Biochemist: The target is a response regulatory domain-containing protein from a Marinimicrobia bacterium: MSNIYLYTNDVELGTKLTDRLLQLDHSTKFLDSLAALADENSLVVVDLDDSEATPDTIKALKLKYPDLRLIGFMTQIQKQLRDDYRRSGCEMVYLRSALIKNPDSILLEDDRK

The starting binder is a nanobody: EVQLVESGGGLVQAGGSLRLSCAASGSISSANAEGWYRQAPGKQRVVVASIIFGVRIMYSNSVKGRFTISRDNAKNTVYLQMNSLKPEDTAVYYCWLKFGRGKSYWGQGTQVTVSS

Here is the predicted structure of the unmutated complex.
Amino acid sequence: MSNIYLYTNDVELGTKLTDRLLQLDHSTKFLDSLAALADENSLVVVDLDDSEATPDTIKALKLKYPDLRLIGFMTQIQKQLRDDYRRSGCEMVYLRSALIKNPDSILLEDDRK
Amino acid sequence: EVQLVESGGGLVQAGGSLRLSCAASGSISSANAEGWYRQAPGKQRVVVASIIFGVRIMYSNSVKGRFTISRDNAKNTVYLQMNSLKPEDTAVYYCWLKFGRGKSYWGQGTQVTVSS
Repeated sequence: MSNIYLYTNDVELGTKLTDRLLQLDHSTKFLDSLAALADENSLVVVDLDDSEATPDTIKALKLKYPDLRLIGFMTQIQKQLRDDYRRSGCEMVYLRSALIKNPDSILLEDDRK
Repeated sequence: EVQLVESGGGLVQAGGSLRLSCAASGSISSANAEGWYRQAPGKQRVVVASIIFGVRIMYSNSVKGRFTISRDNAKNTVYLQMNSLKPEDTAVYYCWLKFGRGKSYWGQGTQVTVSS
């Protein structure tokens, strides 16, 4: 089972995701920096409101680790920015409030329509 | 089953300090996560501080720099040091613990009231 990494300082979402992932027996870790990721076959949940997160940063991670799964979230969905992140390698970009309501969404299939 | 009992709440003037304690009835050394939540009248219960995997400490923006969460495994106690208290910190504060795949445990809460 692949490791799940959380890149966020959002206490509410970080705590809720941790609680749920522990309940489901997923190996879960926090990242202090996206540049510190070394696990090429993992799922990374990225707080896209964070200043380190940019479409270029996501693209660089995906180029370095082609099998890496990247899921983002943001407080407000801005269509062009969401589309930029998806083109750069995020398989999904969730609204923060929707992810708080249903944290299991990060475990869904990565085949988006 | 673990029982959690909060203490240390009370009435304090703005700018003051309080230290909340959360005594567990059993060992907390194997807890994967612990936190302090608060619920103001008519509001939802929200997390203000957490320790995850014993090392990841997070705070809400409203308390960052003023509150400090800690744990003492020898005393089976989780603490919340609250400094520079403001009237908007008025709430019932709850301790929370998570053990692996098991359920979460909650205390009964302790009232903190900050007067202007």

Where do they meet?

Structural biologist: On the target's helix from Val11 to Gln23, its strand from Thr28 to Leu31, and loop residues Thr8 to Asp10, Asp25 and Asp32. The nanobody, numbered sequentially along its chain, uses mainly CDR2 and CDR3. All structures and outcomes here are computed, with each edit's effect inferred from a predicted complex rather than measured.

Biochemist: How do Lys98Gln and Gly100Ser together affect recognition of the target?

Structural biologist: Predicted recognition suffers badly. In the starting CDR3, Lys98 forms a salt bridge with the target's Asp19 and lies against Leu22, which Gly100 only grazes. The mutant cannot be placed reliably. Losing the charge pair is a plausible cause, but the two edits aren't separated here.

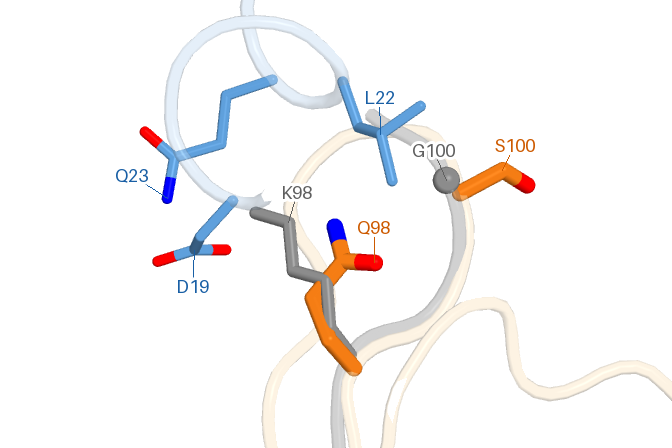
Lys98Gln and Gly100Ser near target Asp19, Leu22 and Gln23, with old side chains gray, new ones orange and target residues blue. Each close-up shows one of several predicted models, with close polar atoms joined by dashes; only those that persist from model to model count as bonds in the text.

Biochemist: Which way does binding move with Ser104Gln?

Structural biologist: Sharply downward in the prediction. Ser104 in CDR3 hardly reaches the target's Asp19, and the glutamine version has no dependable binding position. So faint a contact doesn't explain so large a loss.

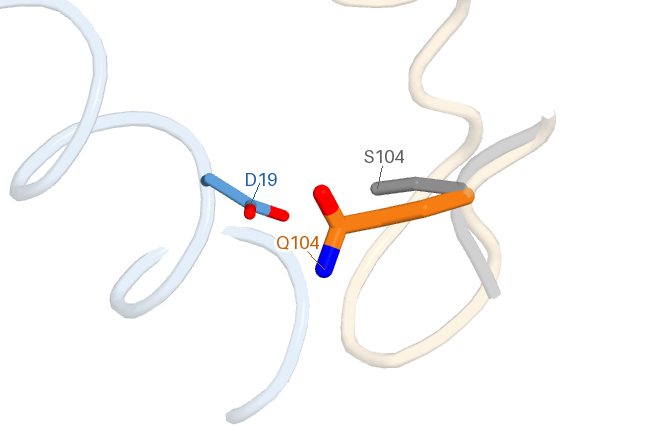
Ser104Gln laid onto the earlier design's pose, beside target Asp19.

Biochemist: What does Arg56Tyr do to affinity?

Structural biologist: It greatly reduces predicted affinity. Arg56 in CDR2 hydrogen-bonds to the target's Asn9 and Thr8 backbone, rests on Phe30 and pairs with Asp32. Tyrosine has neither the positive charge nor the array of hydrogen-bond donors, which probably explains why no convincing complex emerges.

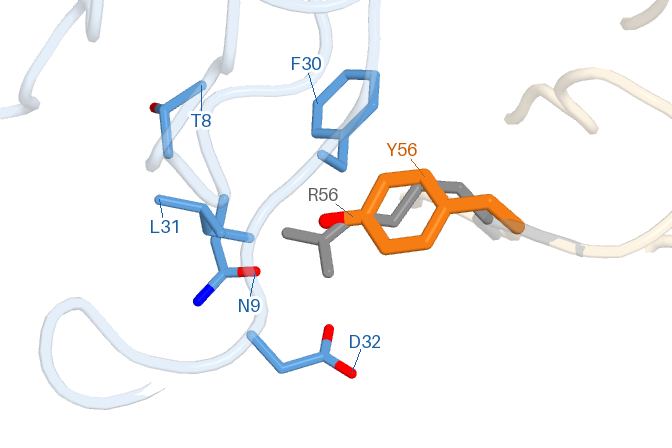
Arg56Tyr laid onto the earlier design's pose, near target Thr8, Asn9, Phe30 and Asp32.

Biochemist: Does Arg101Asn with Lys103Arg gain or lose affinity against the running best?

Structural biologist: It is predicted to lose a great deal, and its placement is uncertain. In CDR3, Arg101 lies against the target's Asp25, while Lys103 has no lasting contact. Removing a long, positive side chain from beside an aspartate may be costly, though either edit could be responsible.

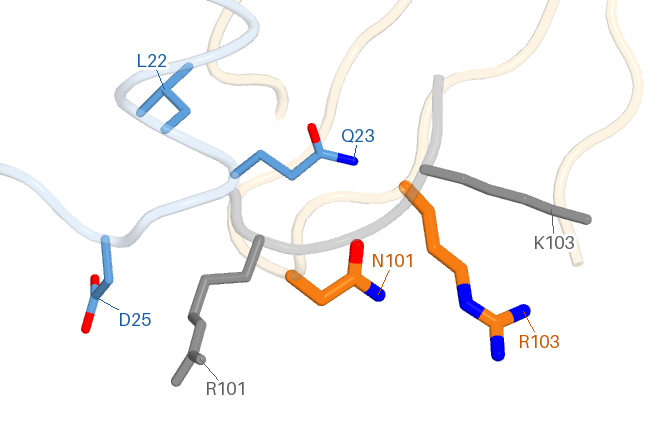
Arg101Asn and Lys103Arg laid onto the earlier design's pose, with target Leu22, Gln23 and Asp25.

Biochemist: What happens to recognition with Met58Leu and Gly100Ser?

Structural biologist: Predicted recognition improves, making this the running best. Leu58 in CDR2 keeps methionine's contacts with the target's Val11, Gly14 and Phe30 and adds Asn9. Ser100 skims Leu22, Gln23 and Asp25, and the binder's Phe53 now reaches Phe30. Leucine's compact hydrophobic shape may suit that largely nonpolar patch, but neither edit can take sole credit.

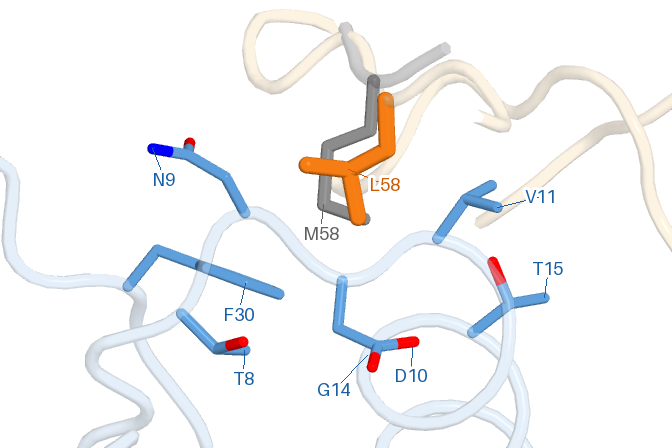
Met58Leu among target Asn9, Val11, Gly14 and Phe30.

Biochemist: And the direction for Leu58Thr with Arg101Asn?

Structural biologist: Steeply downward for modelled binding, with no trustworthy arrangement of the chains. Threonine is shorter and more polar than the leucine covering the target's Val11 and Phe30. Asparagine cannot keep the salt bridge Arg101 makes with Asp25 in the running best. Either loss could matter.

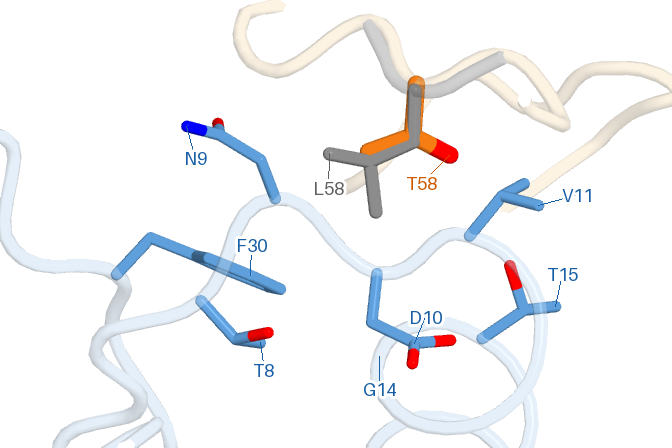
Leu58Thr laid onto the earlier design's pose, near target Asn9, Val11, Gly14 and Phe30.

Biochemist: How does affinity respond to Arg56Tyr with Lys103Tyr?

Structural biologist: Computed affinity falls heavily, and the binder has no clear position. Lys103 has no consistent contact to lose, whereas Arg56 holds its network around the target's Asn9 and Asp32. Arg56Tyr was already damaging alone, so it is the likelier cause.

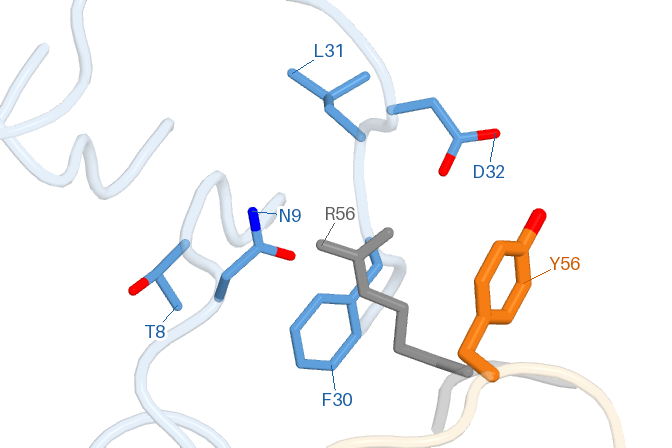
Arg56Tyr laid onto the earlier design's pose, beside target Asn9, Phe30, Leu31 and Asp32.

Biochemist: Is Ile52Phe a gain or a loss?

Structural biologist: A large predicted gain, and it joins Leu58 and Ser100 in the running best. Ile52 in CDR2 touches the target's Thr18 and Phe30. Phenylalanine keeps both and extends over Gly14 and Thr15, while the binder's Leu58 gives up Gly14. Glycine has no side chain, so it probably leaves a hollow on the helix that a flat ring can fill.

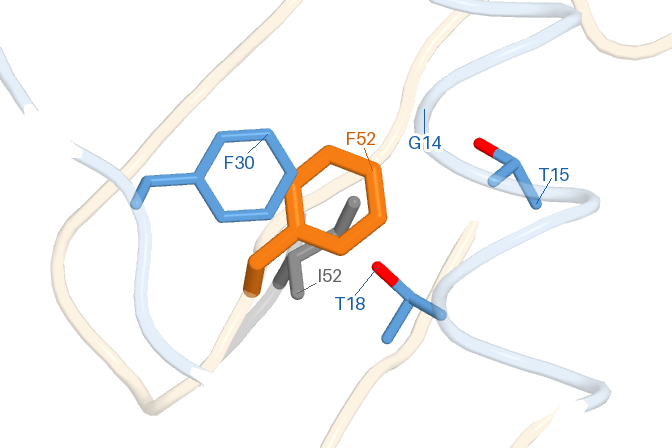
Ile52Phe beside target Gly14, Thr15, Thr18 and Phe30.

Biochemist: How does Ser50Phe affect recognition?

Structural biologist: Recognition is expected to suffer severely. Ser50 in CDR2 hydrogen-bonds to the target's Thr15, and the mutant yields no reliable complex. Phenylalanine removes the hydroxyl and may also be too bulky so close to the helix.

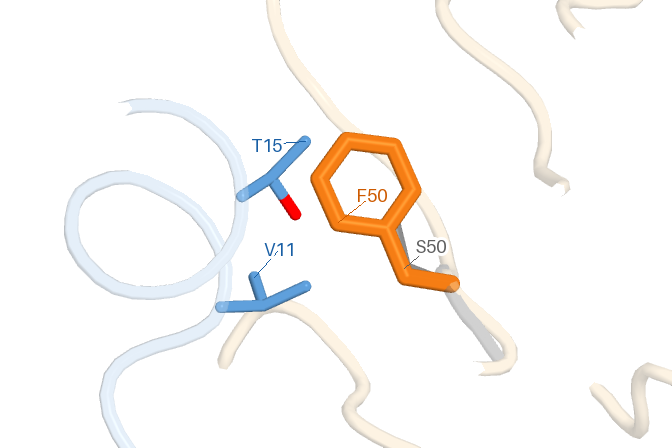
Ser50Phe laid onto the earlier design's pose, near target Val11 and Thr15.

Biochemist: Where does binding go with Arg56Asn and Leu58Arg?

Structural biologist: Far down, by the prediction, leaving the placement unresolved. Asparagine is neutral and probably too short for Arg56's network, which now includes the target's Leu31 backbone. Arginine at 58 would put a charge where leucine covers Val11 and Phe30. Their shares can't be separated, but moving the arginine along evidently doesn't compensate.

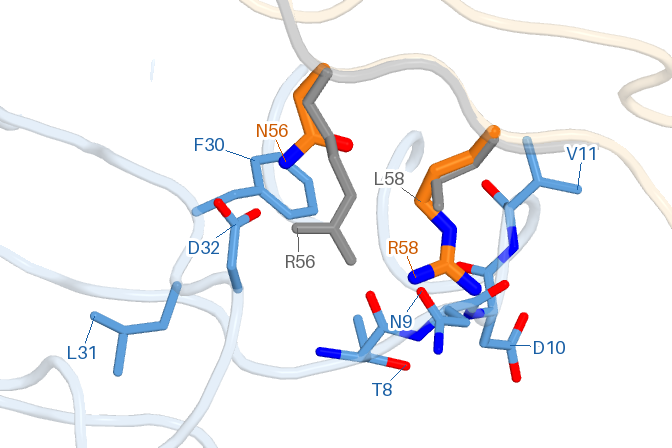
Leu58Arg and Arg56Asn laid onto the earlier design's pose, near target Asn9, Val11, Phe30, Leu31 and Asp32.

Biochemist: What does Phe52Val do to affinity?

Structural biologist: It cuts predicted affinity substantially. Valine still touches the target's Thr18 and Phe30 but leaves Gly14 and Thr15. The binder's Leu58 and Ser50 pick up packing against those two, respectively, without restoring the fit. As with isoleucine, a small branched side chain seems to underfill the space.

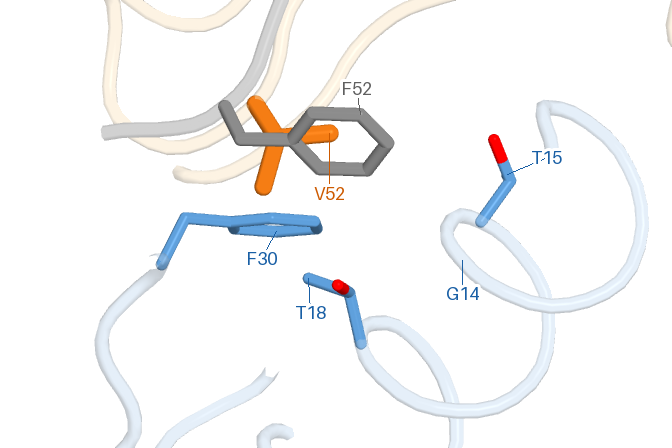
Phe52Val near target Gly14, Thr15, Thr18 and Phe30.

Biochemist: Does Phe52Trp with Tyr59Val gain or lose?

Structural biologist: It loses much of its modelled affinity. Tryptophan leaves the target's Gly14 to Leu58 and spreads toward Asp19 and Leu22. Meanwhile, Lys98 loses Gln23, and Arg101 loses its backbone hydrogen bond with Leu22. Position 59 only brushes Asn9 and Val11 either way. The larger ring may be disturbing CDR3, though Tyr59Val could also contribute.

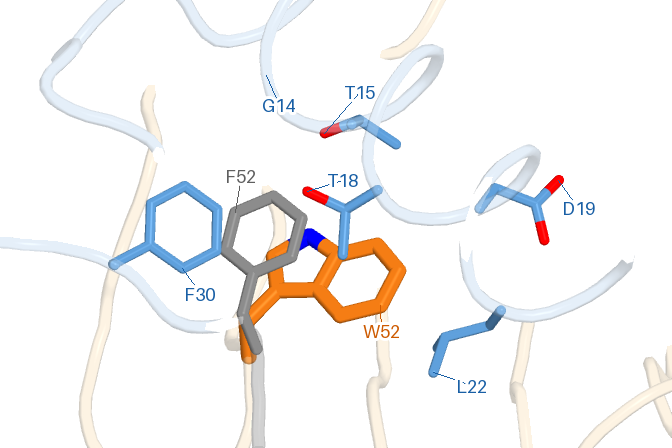
Phe52Trp with target Gly14, Thr15, Thr18, Asp19, Leu22 and Phe30.

Biochemist: What is the effect of Ser100Ile on recognition?

Structural biologist: Predicted recognition looks essentially the same, so serine stays. It only skirts the target's Leu22 and Asp25, whereas isoleucine sits against Asp25. A hydrophobic group presumably earns little beside a charged carboxylate.

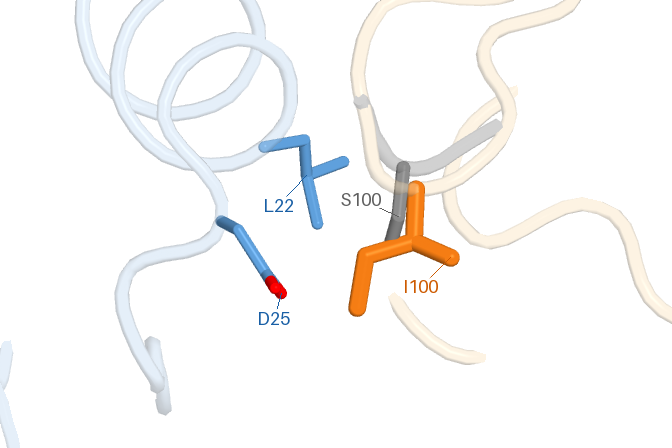
Ser100Ile near target Leu22 and Asp25.

Biochemist: Which direction does Lys98Gln take binding on its own?

Structural biologist: Strongly downward in the model. In the running best, Lys98 lies along the target's Asp19, Leu22 and Gln23, engaging Asp19 through both a salt bridge and a hydrogen bond to its backbone. Glutamine retains only Leu22, and the binder's Arg101 stops packing against Asp25. That suggests lysine's charge and reach help seat this part of CDR3.

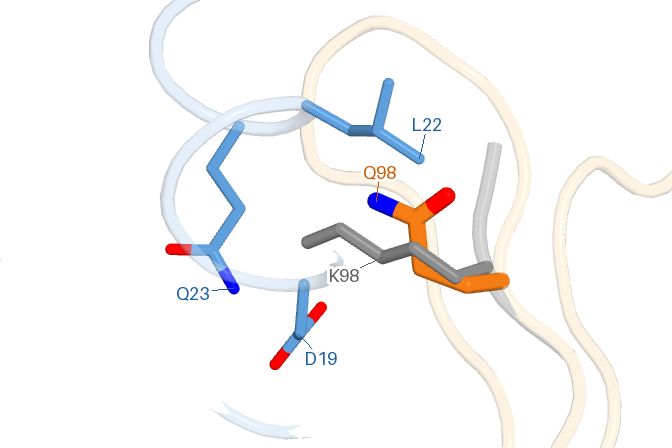
Lys98Gln beside target Asp19, Leu22 and Gln23.

Biochemist: What becomes of affinity with Phe53Leu?

Structural biologist: It is predicted to drop markedly. Phe53 in CDR2 spans the target's helix and strand, contacting Thr18, Leu22, Thr28 and Phe30. Leucine manages only a glancing touch on Thr28. Hydrophobicity alone seems insufficient without the ring's breadth.

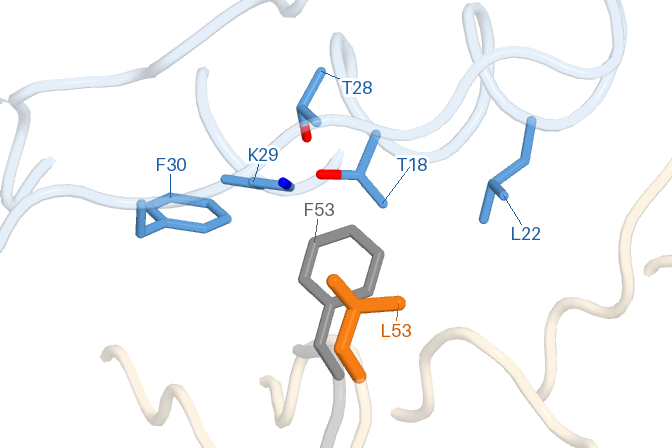
Phe53Leu near target Thr18, Leu22, Thr28 and Phe30.

Biochemist: Does Leu58Tyr gain or lose against the running best?

Structural biologist: It suffers a large predicted loss, with no credible placement on the target. Leu58 fits against the target's Asn9, Val11 and Phe30, where tyrosine may be too large and rigid. The mutants carrying threonine or arginine here are also consistent with a preference for medium-sized, nonpolar side chains, although both had second edits.

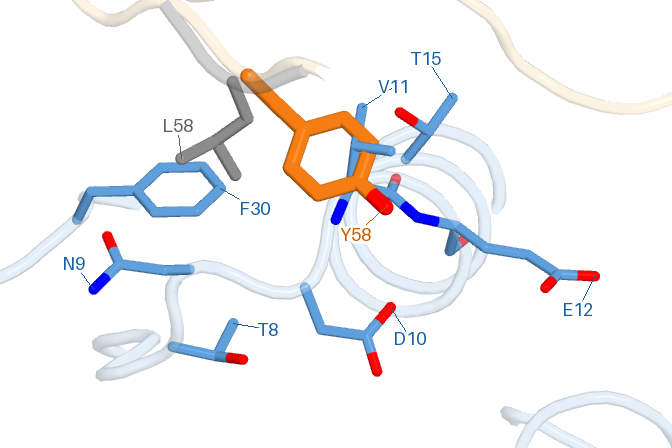
Leu58Tyr laid onto the earlier design's pose, near target Asn9, Val11 and Phe30.

Biochemist: Which design is best overall?

Structural biologist: The one carrying Ile52Phe, Met58Leu and Gly100Ser. Its predicted binding is far better than the starting design's, and its interface is modelled with confidence. Its sequence is: EVQLVESGGGLVQAGGSLRLSCAASGSISSANAEGWYRQAPGKQRVVVASIFFGVRILYSNSVKGRFTISRDNAKNTVYLQMNSLKPEDTAVYYCWLKFSRGKSYWGQGTQVTVSS

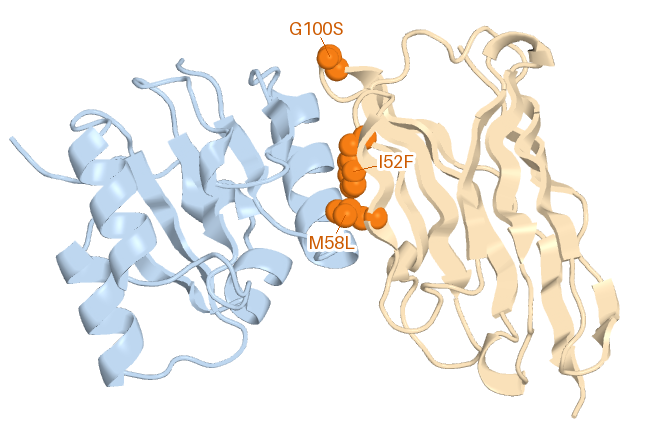
The whole final complex, with the target pale blue, the binder pale orange and side chains that differ from the start as orange spheres.

Biochemist: So what does this target want from a binder?

Structural biologist: The predictions favor a closely fitted hydrophobic centre in CDR2: Phe52 over the target's Gly14, Thr15, Thr18 and Phe30, Phe53 bridging helix and strand, and a medium-sized nonpolar residue such as Leu58 against Val11 and Phe30. Beside these, they favor small, polar Ser50 bonding to Thr15.

Around that centre, they favor long, positive side chains facing the target's aspartates: Arg56 at Asp32, Lys98 at Asp19 and, less certainly because it is never edited alone, Arg101 at Asp25. The binder's Asn32, Val47 and Trp96 also make contact but are untested, and position 100 accepts serine or isoleucine.

The predictions argue against removing those charges, shrinking either phenylalanine, putting aromatic rings at 50 or 58, or placing glutamine at 104. Tryptophan at 52 is also suspect, so each side chain is best matched in size to the space it has to fill.